The target is an Rrf2 family transcriptional regulator from the Parcubacteria group.

Target sequence: MQFSRNIDYACIFLASLRPTFRSGRYYSLAGIAAREHLPLAFLERIAGTLRLRGVVEARKGSEGGYRLIRDPKRLTLKDILAIFEMPPVMRCLRSSDPEKHCLLAEHCPTRKTWYSIERRLNKVYEGVTVAEL

Starting minibinder: HPEESIEELIKLLKQIRKQSEKVMKEIPSQMERIVERIFKNHGSGNKPARKLMKKFEELLEDIEKDLEEDLQKAKRKIREKVAKQS

Predicted complex (target, then binder):
């Protein structure tokens, strides 16, 4: 799972769709992929995920494509990260068996620091909207 | 919960150093990619990108401080254990 590639392409895709939120027009996926120099097949997967999560909608036909249906001023980078299930900073933070991933496990003096780091990162991501991308 | 041996405390210190080095490499790399995307799309004059950069710099300073404090606590624990065994 490529955390930064999914996020990068989702950000580019959603930023390119910002005008469609107000206009109601649909942009072709192939057109976006060509303009942004993105792999079409990967962008199809990204767009499909965003459609299933209610962020964009698709329309078939020669005038079809994708349209942003969530307000870009309210849609945050944290929302995008949650959709693609970005892995934690440290695997031991979310493992059902922390000792498998961390020798220190429950006695690790830095475990609380790792939780704090992840929470503070998420707060920064909450402050970034698609409108700002 | 048995009392840790000096050997176990040294392994703890080594692991804290290794994990700290990994985090201080990976988190700035992730932040840099996000900021580069915003700058690429909006240019260097982008106010939201500058604000985000400042927040990341402050966060990295806090993270480095917290990790250094954890490292010093582990070192202190080793010194205290060695002193009690002498």
């Amino acid at each position: 799972m490529q955390f930064s590639r999914n996020i990068d392409y989702a950000c580019i895709f959603l930023a390119s769709l910002r005008p469609t939120f107000r206009s109601g027009r649909y942009y072709s996926l192939a057109g976006i992929a060509a303009r942004e120099h993105l792999p079409l097949a990967f962008l199809e997967r990204i767009a499909g995920t965003l459609r299933l999560r209610g962020v964009v909608e698709a329309r078939k036909g020669s005038e079809g494509g994708y349209r942003l249906i969530r307000d870009p001023k309210r849609l945050t980078l944290k929302d995008i990260l949650a959709i693609f299930e970005m892995p934690p900073v440290m695997r031991c933070l979310r493992s059902s068996d922390p000792e498998k991933h961390c020798l220190l496990a429950e006695h690790c003096p830095t475990r609380k620091t790792w939780y704090s780091i992840e929470r503070r990162l998420n707060k920064v991501y909450e402050g970034v909207t698609v409108a700002e991308l | 919960h048995p009392e840790e041996s000096i050997e176990e405390l040294i392994k703890l210190l080594k692991q804290i150093r290794k994990q700290s080095e990994k985090v201080m490499k990976e988190i700035p790399s992730q932040m840099e990619r996000i900021v580069e995307r915003i700058f690429k799309n909006h240019g260097s004059g982008n106010k939201p990108a500058r604000k985000l950069m400042k927040k990341f710099e402050e966060l990295l300073e806090d993270i480095e401080k917290d990790l250094e404090e954890d490292l010093q606590k582990a070192k202190r624990k080793i010194r205290e254990k060695v002193a009690k065994q002498s």

All structures and effects on binding described here came from computation rather than experiment.

## Variant 1

Q19R with S20D outperformed the starting design in silico and became the incumbent. On the binder's first helix, Gln19 had rested against target Met90 and Trp114, while Ser20 only grazed Trp114. In a shifted pose, Arg19 kept Met90 and hydrogen-bonded to target Thr110, and Asp20 bonded to both Thr110 and Trp114. A carboxylate suits those hydroxyl and indole donors, although either change could have supplied the gain.

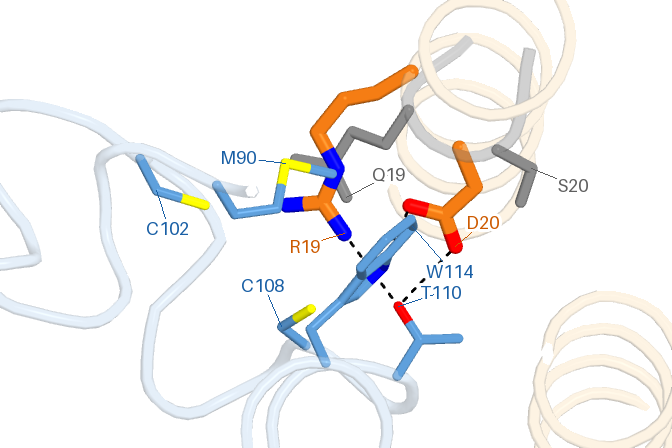
Q19R and S20D, with old side chains in gray, new ones in orange, and target residues including Met90, Thr110 and Trp114 in blue. These views use one predicted model apiece and draw its polar contacts as dashes; the text counts only contacts that most of the models share.

## Variant 2

The predicted effect of S29A with R37F was negative. Position 29, on the first helix, had no lasting contact with either side chain. Farther along, Arg37 had formed a salt bridge with target Asp8, whereas Phe37 simply lay against Asp8 and Ile12. Losing that charge was the likely cost, even though binder Arg33 took over the pairing.

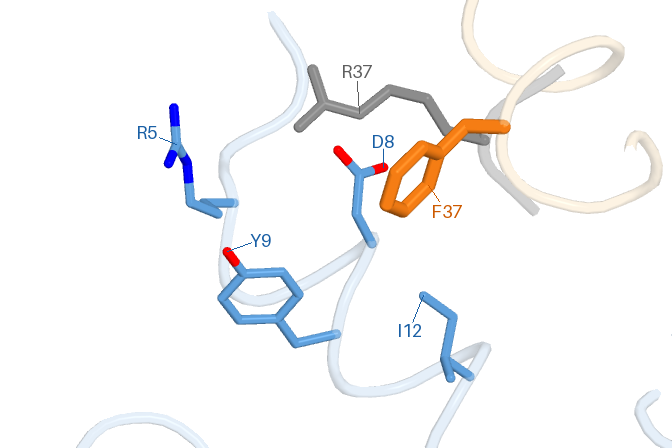
R37F beside target Arg5, Asp8, Tyr9 and Ile12.

## Variant 3

Q30N with P48K left predicted binding essentially unchanged, so neither was kept. Asn30 retained Gln30's hydrogen bond to the target's Met1 backbone and also bonded to that of Phe3. On the second helix, Lys48 turned proline's contact with target Glu132 into a salt bridge. Binder Arg37 lost its bridge to target Asp8, however, perhaps cancelling these gains.

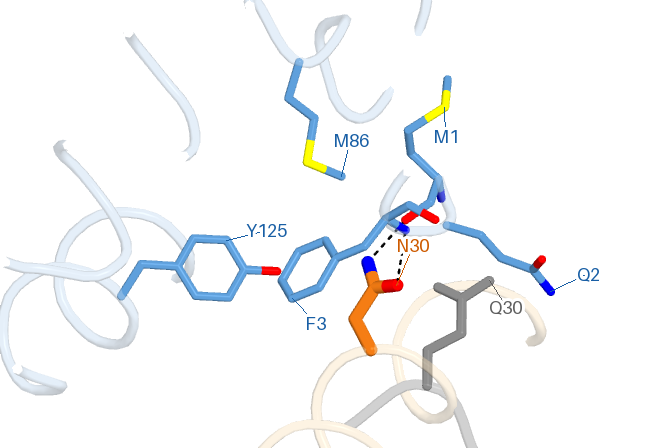
Q30N near target Met1, Gln2 and Phe3, with the old binder laid onto the new pose.

## Variant 4

Together, Q15E, P48K and D70S ranked lower than the incumbent. On the second helix, Ser70 preserved Asp70's hydrogen bond to target Thr113 but no longer reached Pro109. Lys48 again paired with target Glu132, and position 15 stayed clear of the interface. The shorter serine may have mattered, as may the renewed separation of binder Arg37 from target Asp8.

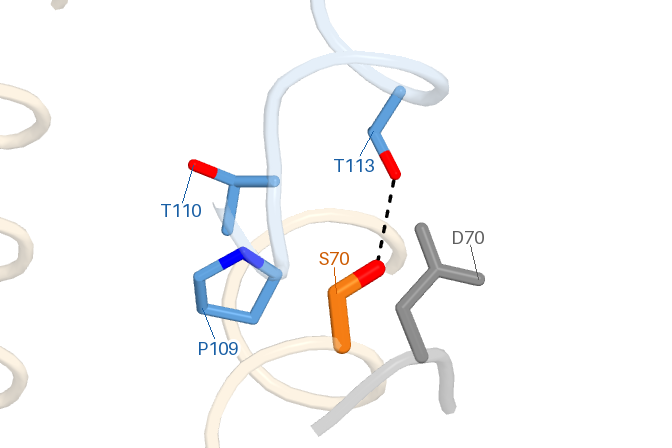
D70S beside target Pro109, Thr110 and Thr113.

## Variant 5

H42Q, N46S and I63A improved predicted binding and were all carried forward. At the end of the first helix, His42 had hydrogen-bonded to the backbone of target Leu133; Gln42 bonded to that of Glu132 instead. Loop position 46 remained unengaged, and Ala63 still met target Ile117 despite its smaller size. Binder Ile38 gained target Phe3, but these modest rearrangements did not clearly explain the improvement.

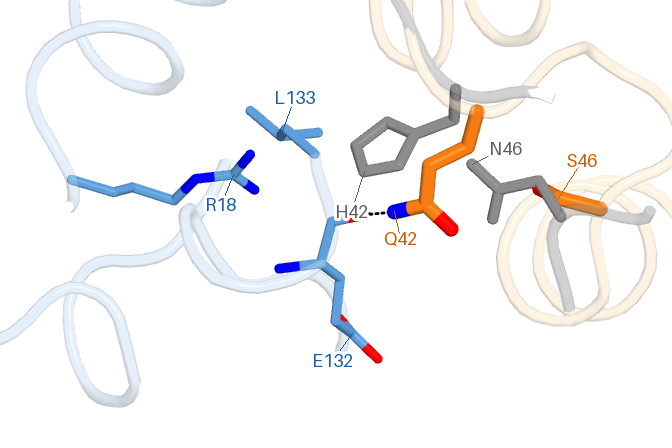
H42Q and N46S with target Arg18, Glu132 and Leu133.

## Variant 6

S29A with I38V was predicted to be tolerated, ranking about level with the incumbent, which stayed. Ile38, on the first helix, had touched target Phe3, Cys11 and Leu133. Valine exchanged Cys11 for Leu77 and kept the rest, so a smaller branched hydrocarbon apparently sufficed for this nonpolar patch. Position 29 again had no partner.

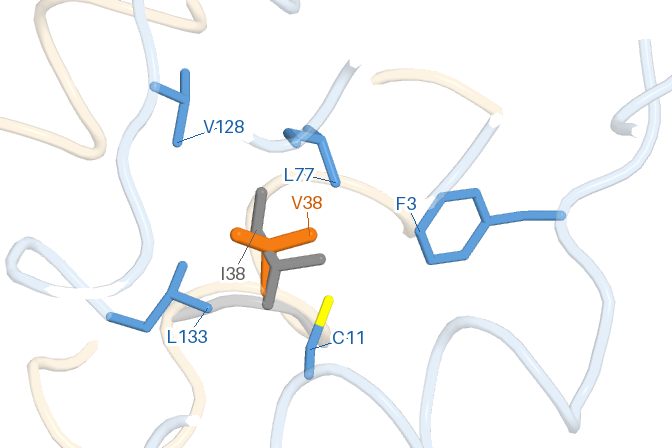
I38V among target Phe3, Cys11, Leu77 and Leu133.

## Variant 7

The variant carrying E4A and K55T underperformed in silico. Position 4, near the binder's amino terminus, made no stable contact before or after. Lys55 had lain against target Val124, which threonine hardly reached, suggesting that lysine's long aliphatic stem was useful there. Binder Arg37 also lost its salt bridge to target Asp8, leaving the cause uncertain.

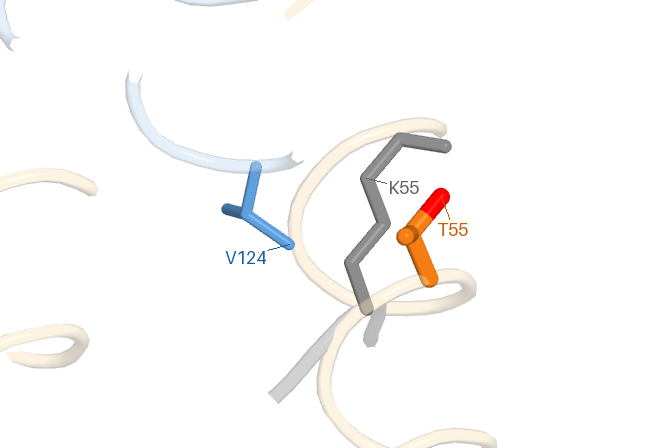
K55T beside target Val124.

## Variant 8

With L9R, Q15L and N41S, predicted binding was about the same, and the incumbent was retained. Positions 9 and 15 on the first helix remained without steady partners. Ser41 made a hydrogen bond to the backbone of target Leu133 that asparagine had lacked, while binder Ile16 slipped off target Leu104. The gain and loss may have balanced.

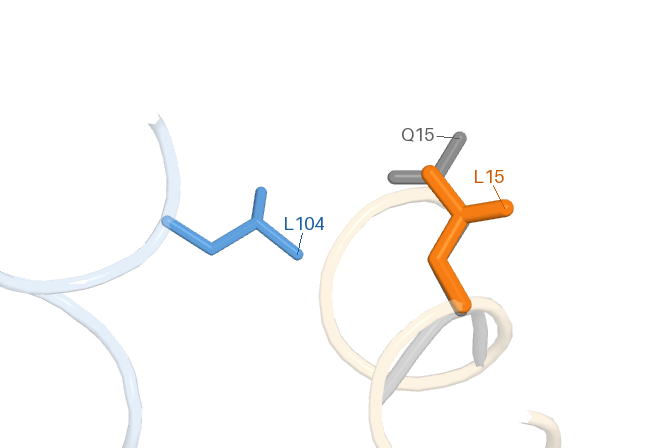
Q15L with target Leu104.

## Variant 9

E4K, V23F and I38Q were predicted to be damaging in combination. Lys4 only brushed target Leu103, and Phe23 added target Val89 to valine's contacts with Met90 and Trp114. Gln38 kept target Leu133 but gave up Phe3 and Cys11. A polar amide probably suited that hydrophobic patch poorly, though the bulkier residue at 23 could also have contributed.

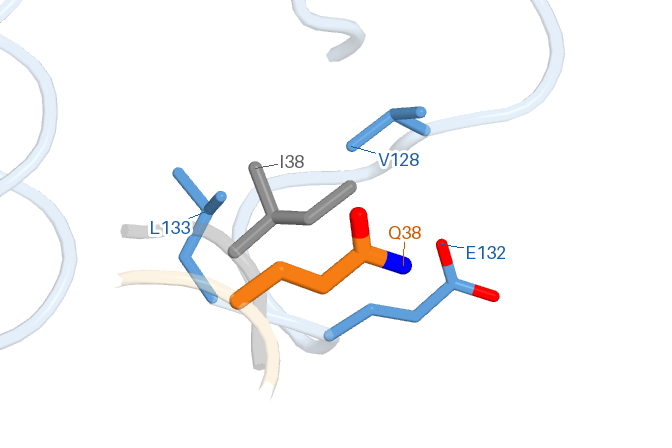
I38Q near target Val128, Glu132 and Leu133, with the old binder superposed on the new pose.

## Variant 10

Predicted binding was greatly reduced by E4T, D20V and A63I. Val20 still touched target Trp114 but could not reproduce aspartate's hydrogen bonds to it and to Thr110. The pose moved, and binder Arg19 also lost Thr110. Thr4 had no partner, and the restored Ile63 met target Ile117 as alanine had. Loss of the polar network seemed the likeliest cause, though it was not tested alone.

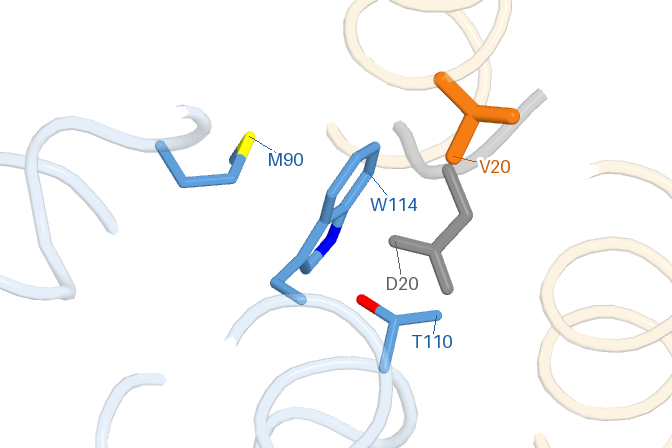
D20V with target Met90, Thr110 and Trp114.

## Variant 11

H1T with F56W ranked lower than the incumbent. The binder's first residue was unengaged in both designs. Phe56, on the second helix, had nestled among target Leu121, Val124 and Tyr125, but tryptophan retained only Tyr125. The larger ring presumably fitted this surface less well.

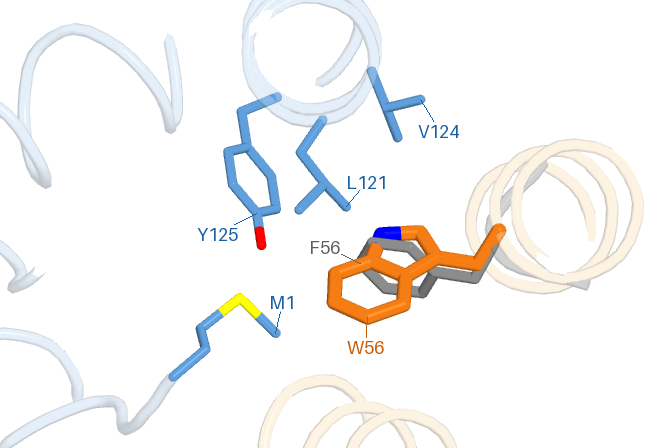
F56W beside target Leu121, Val124 and Tyr125.

## Variant 12

For Q15R, R37M and K40N, the predicted effect was negative. Arg15 found target Leu103, while Asn40 lost lysine's faint contact with target Ile12 and Glu36. Met37 touched target Cys11 and abandoned Asp8. As with phenylalanine, an uncharged side chain at 37 could not form the salt bridge, which plausibly outweighed the new contacts.

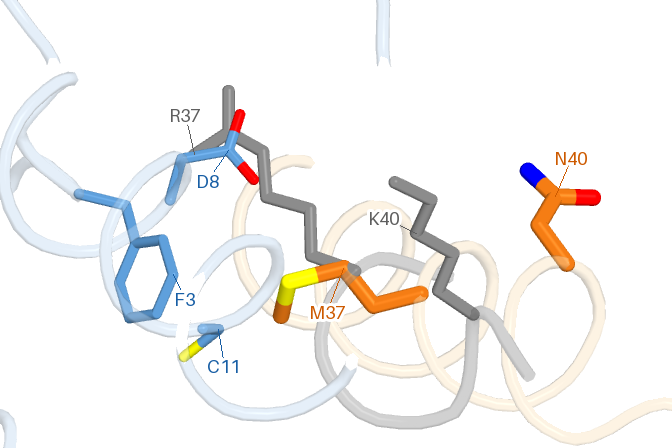
R37M and K40N with target Phe3, Asp8 and Cys11, the old binder overlaid on the new pose.

## Variant 13

L59R with A63H was predicted to be severely damaging. On the second helix, Leu59 had lain against target Arg120 and Leu121, and Ala63 against Ile117. The variant could not be placed reliably, so its contacts were unknown. A positive charge facing Arg120 and a bulky polar ring facing Ile117 were both plausible sources of trouble.

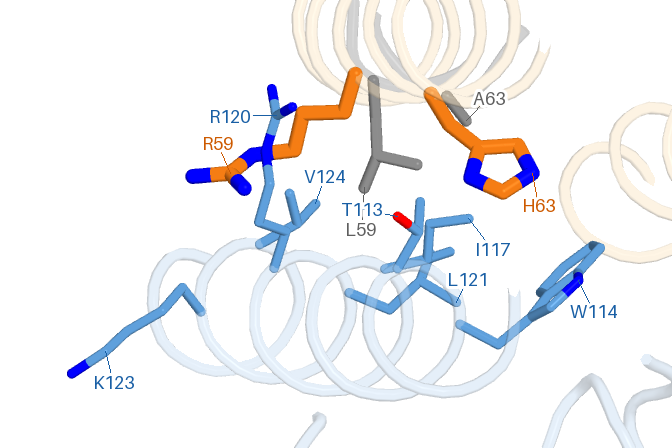
L59R and A63H laid onto the earlier design's pose, near target Ile117, Arg120 and Leu121.

## Variant 14

L9R with I27V was predicted to be advantageous, and this variant became the incumbent. In the middle of the first helix, Ile27 had touched target Val89, whereas Val27 met Met1. Binder Phe56 also gained Met1, and Lys40 bonded to the backbone of target Glu36. Arg9, like leucine, had no persistent contact. The smaller valine may have made room for the target's amino terminus, but its effect was not isolated.

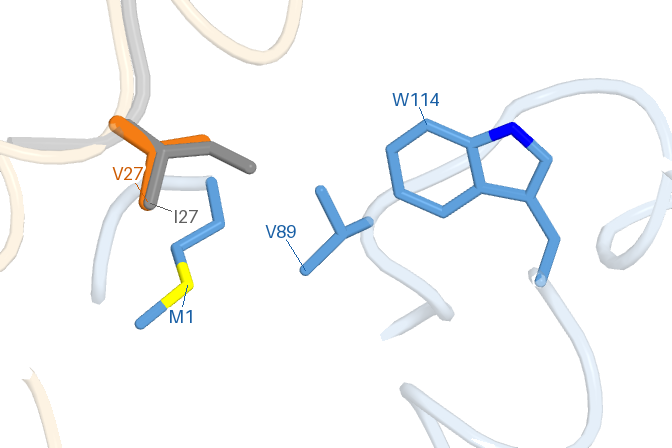
I27V with target Met1, Val89 and Trp114.

## Variant 15

E26Q and N41S together underperformed the new incumbent in silico. Position 26 on the first helix stayed out of contact. Asn41 had skimmed target Glu36, and Ser41 merely skimmed Arg18 and Leu133, without the backbone bond seen in variant 8. The contacts offered no clear explanation.

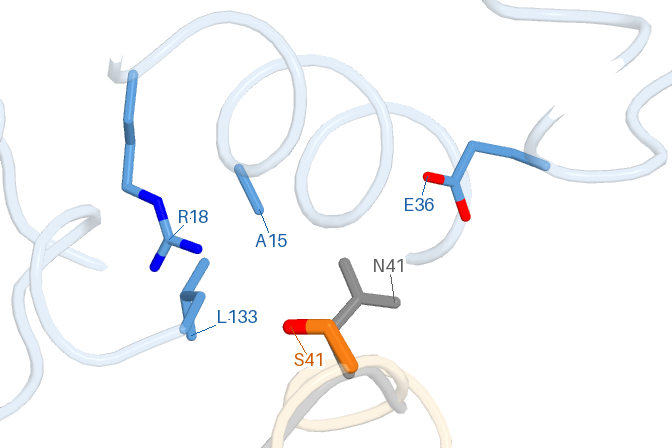
N41S near target Arg18, Glu36 and Leu133.

## Variant 16

Combining R37F with K55T reduced predicted binding sharply. Phe37 again sat against target Asp8 and Ile12 without a salt bridge, and Thr55 scarcely reached target Val124. Binder Ile38 also lost target Phe3 and Cys11. Binder Arg33 paired with Asp8, but apparently could not make up for weakened contacts on both helices.

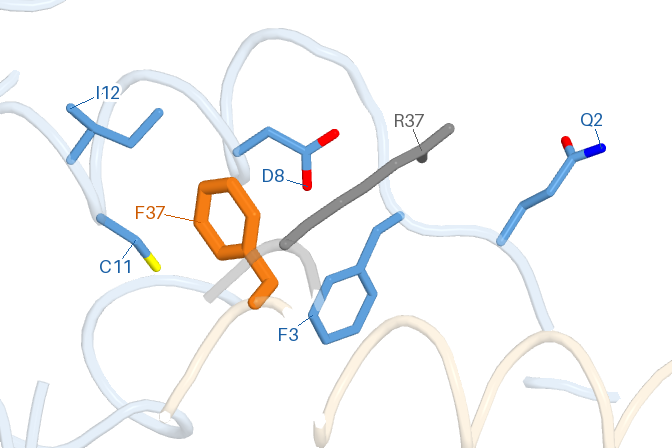
R37F with target Phe3, Asp8, Cys11 and Ile12.

## Variant 17

R37F with N41S ranked far lower than the incumbent. Phe37 leaned on target Phe3 and Asp8 in place of the charge pair, and Ser41 had no lasting partner. Binder Met31 and Ile34 both let go of target Met1. Every replacement of Arg37 had accompanied a decline, which implicated it despite the other changes present.

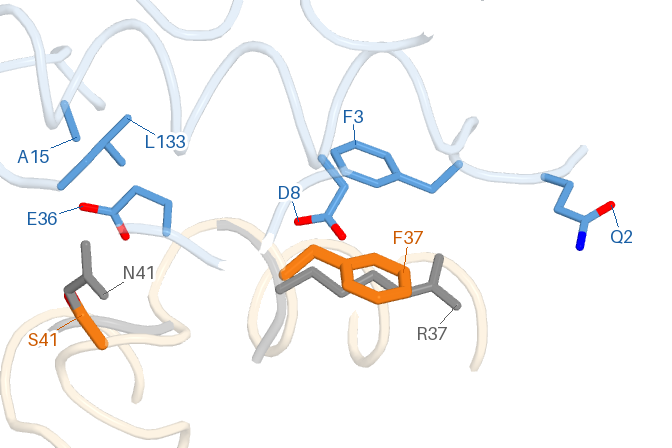
R37F and N41S with target Phe3, Asp8, Glu36 and Leu133.

## Variant 18

Q30I with I38V had a negative predicted effect. Ile30 stayed against target Met1 but could not make glutamine's hydrogen bond to its backbone. Val38 touched only target Leu77, losing Phe3, Cys11 and Leu133. Since valine had been tolerated in variant 6, the missing amide at 30 was a reasonable suspect, although valine also fitted less well here.

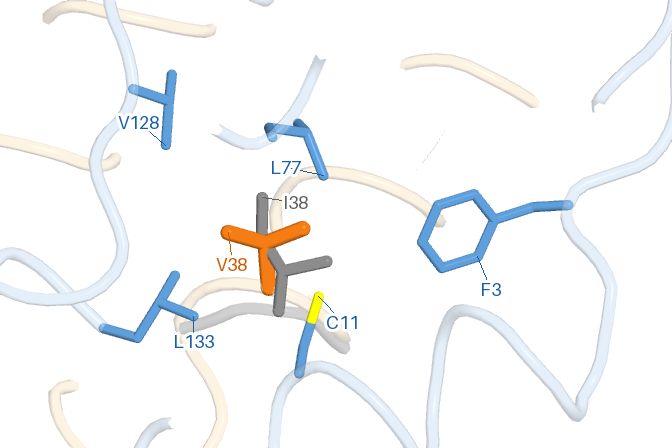
I38V beside target Phe3, Cys11, Leu77 and Leu133.

## Variant 19

E26Q, Q30N and D66E reduced predicted binding and were not kept. Asp66 had only grazed target Thr113, whereas the longer Glu66 formed a salt bridge with Arg120. The shorter Asn30 lost the bond to target Met1, and position 26 remained unengaged. Loosening around the target's amino terminus may have outweighed the new bridge, though asparagine had held that bond in variant 3.

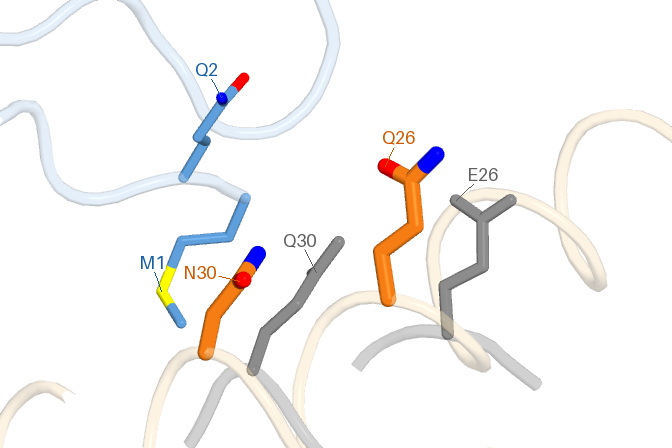
Q30N and E26Q with target Met1 and Gln2.

## The resulting design

The best design was variant 14, which ranked far higher than the start and had a confidently predicted interface. It carried L9R, Q19R, S20D, I27V, H42Q, N46S and I63A.

Final sequence: HPEESIEERIKLLKQIRKRDEKVMKEVPSQMERIVERIFKNQGSGSKPARKLMKKFEELLEDAEKDLEEDLQKAKRKIREKVAKQS

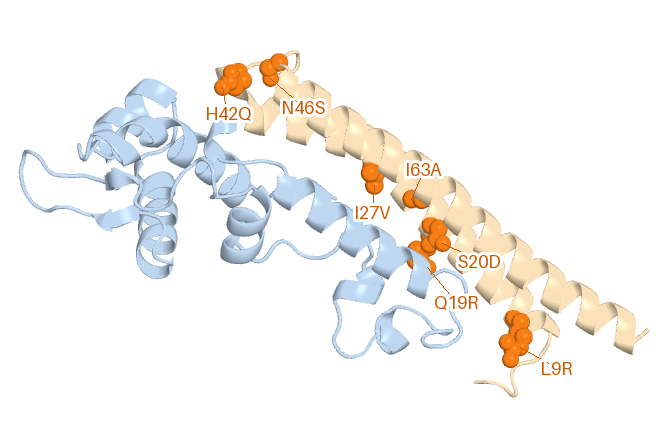
The final complex, with the target in pale blue, the binder in pale orange and side chains that differ from the start as orange spheres.

## What the target favored

The predictions favored two helices with a hydrophobic face and well-placed polar anchors. On the first helix, the best-supported anchors were a carboxylate at 20 for target Thr110 and Trp114, with Arg19 alongside, and arginine at 37 for target Asp8. An amide at 30 served the target's Met1 backbone. On the second helix, Asp62 paired with target Arg120, and Asp70 bonded to Thr113.

Among nonpolar residues, fit seemed to count for more than bulk. The favored design had valines at 23 and 27 against target Met90, Trp114 and Met1, and isoleucine at 38 against Phe3, Cys11 and Leu133. Binder Phe56, Leu59 and the small Ala63, helped by the stem of Lys55, covered the target helix from Ile117 to Tyr125.

The predictions disfavored variants with hydrophobic replacements at 20, 30 or 37, larger rings at 23 or 56, threonine at 55, or polar and charged groups at 38, 59 and 63. An added salt bridge did not ensure a gain. Because the changes always came in groups, each of these preferences remained an inference.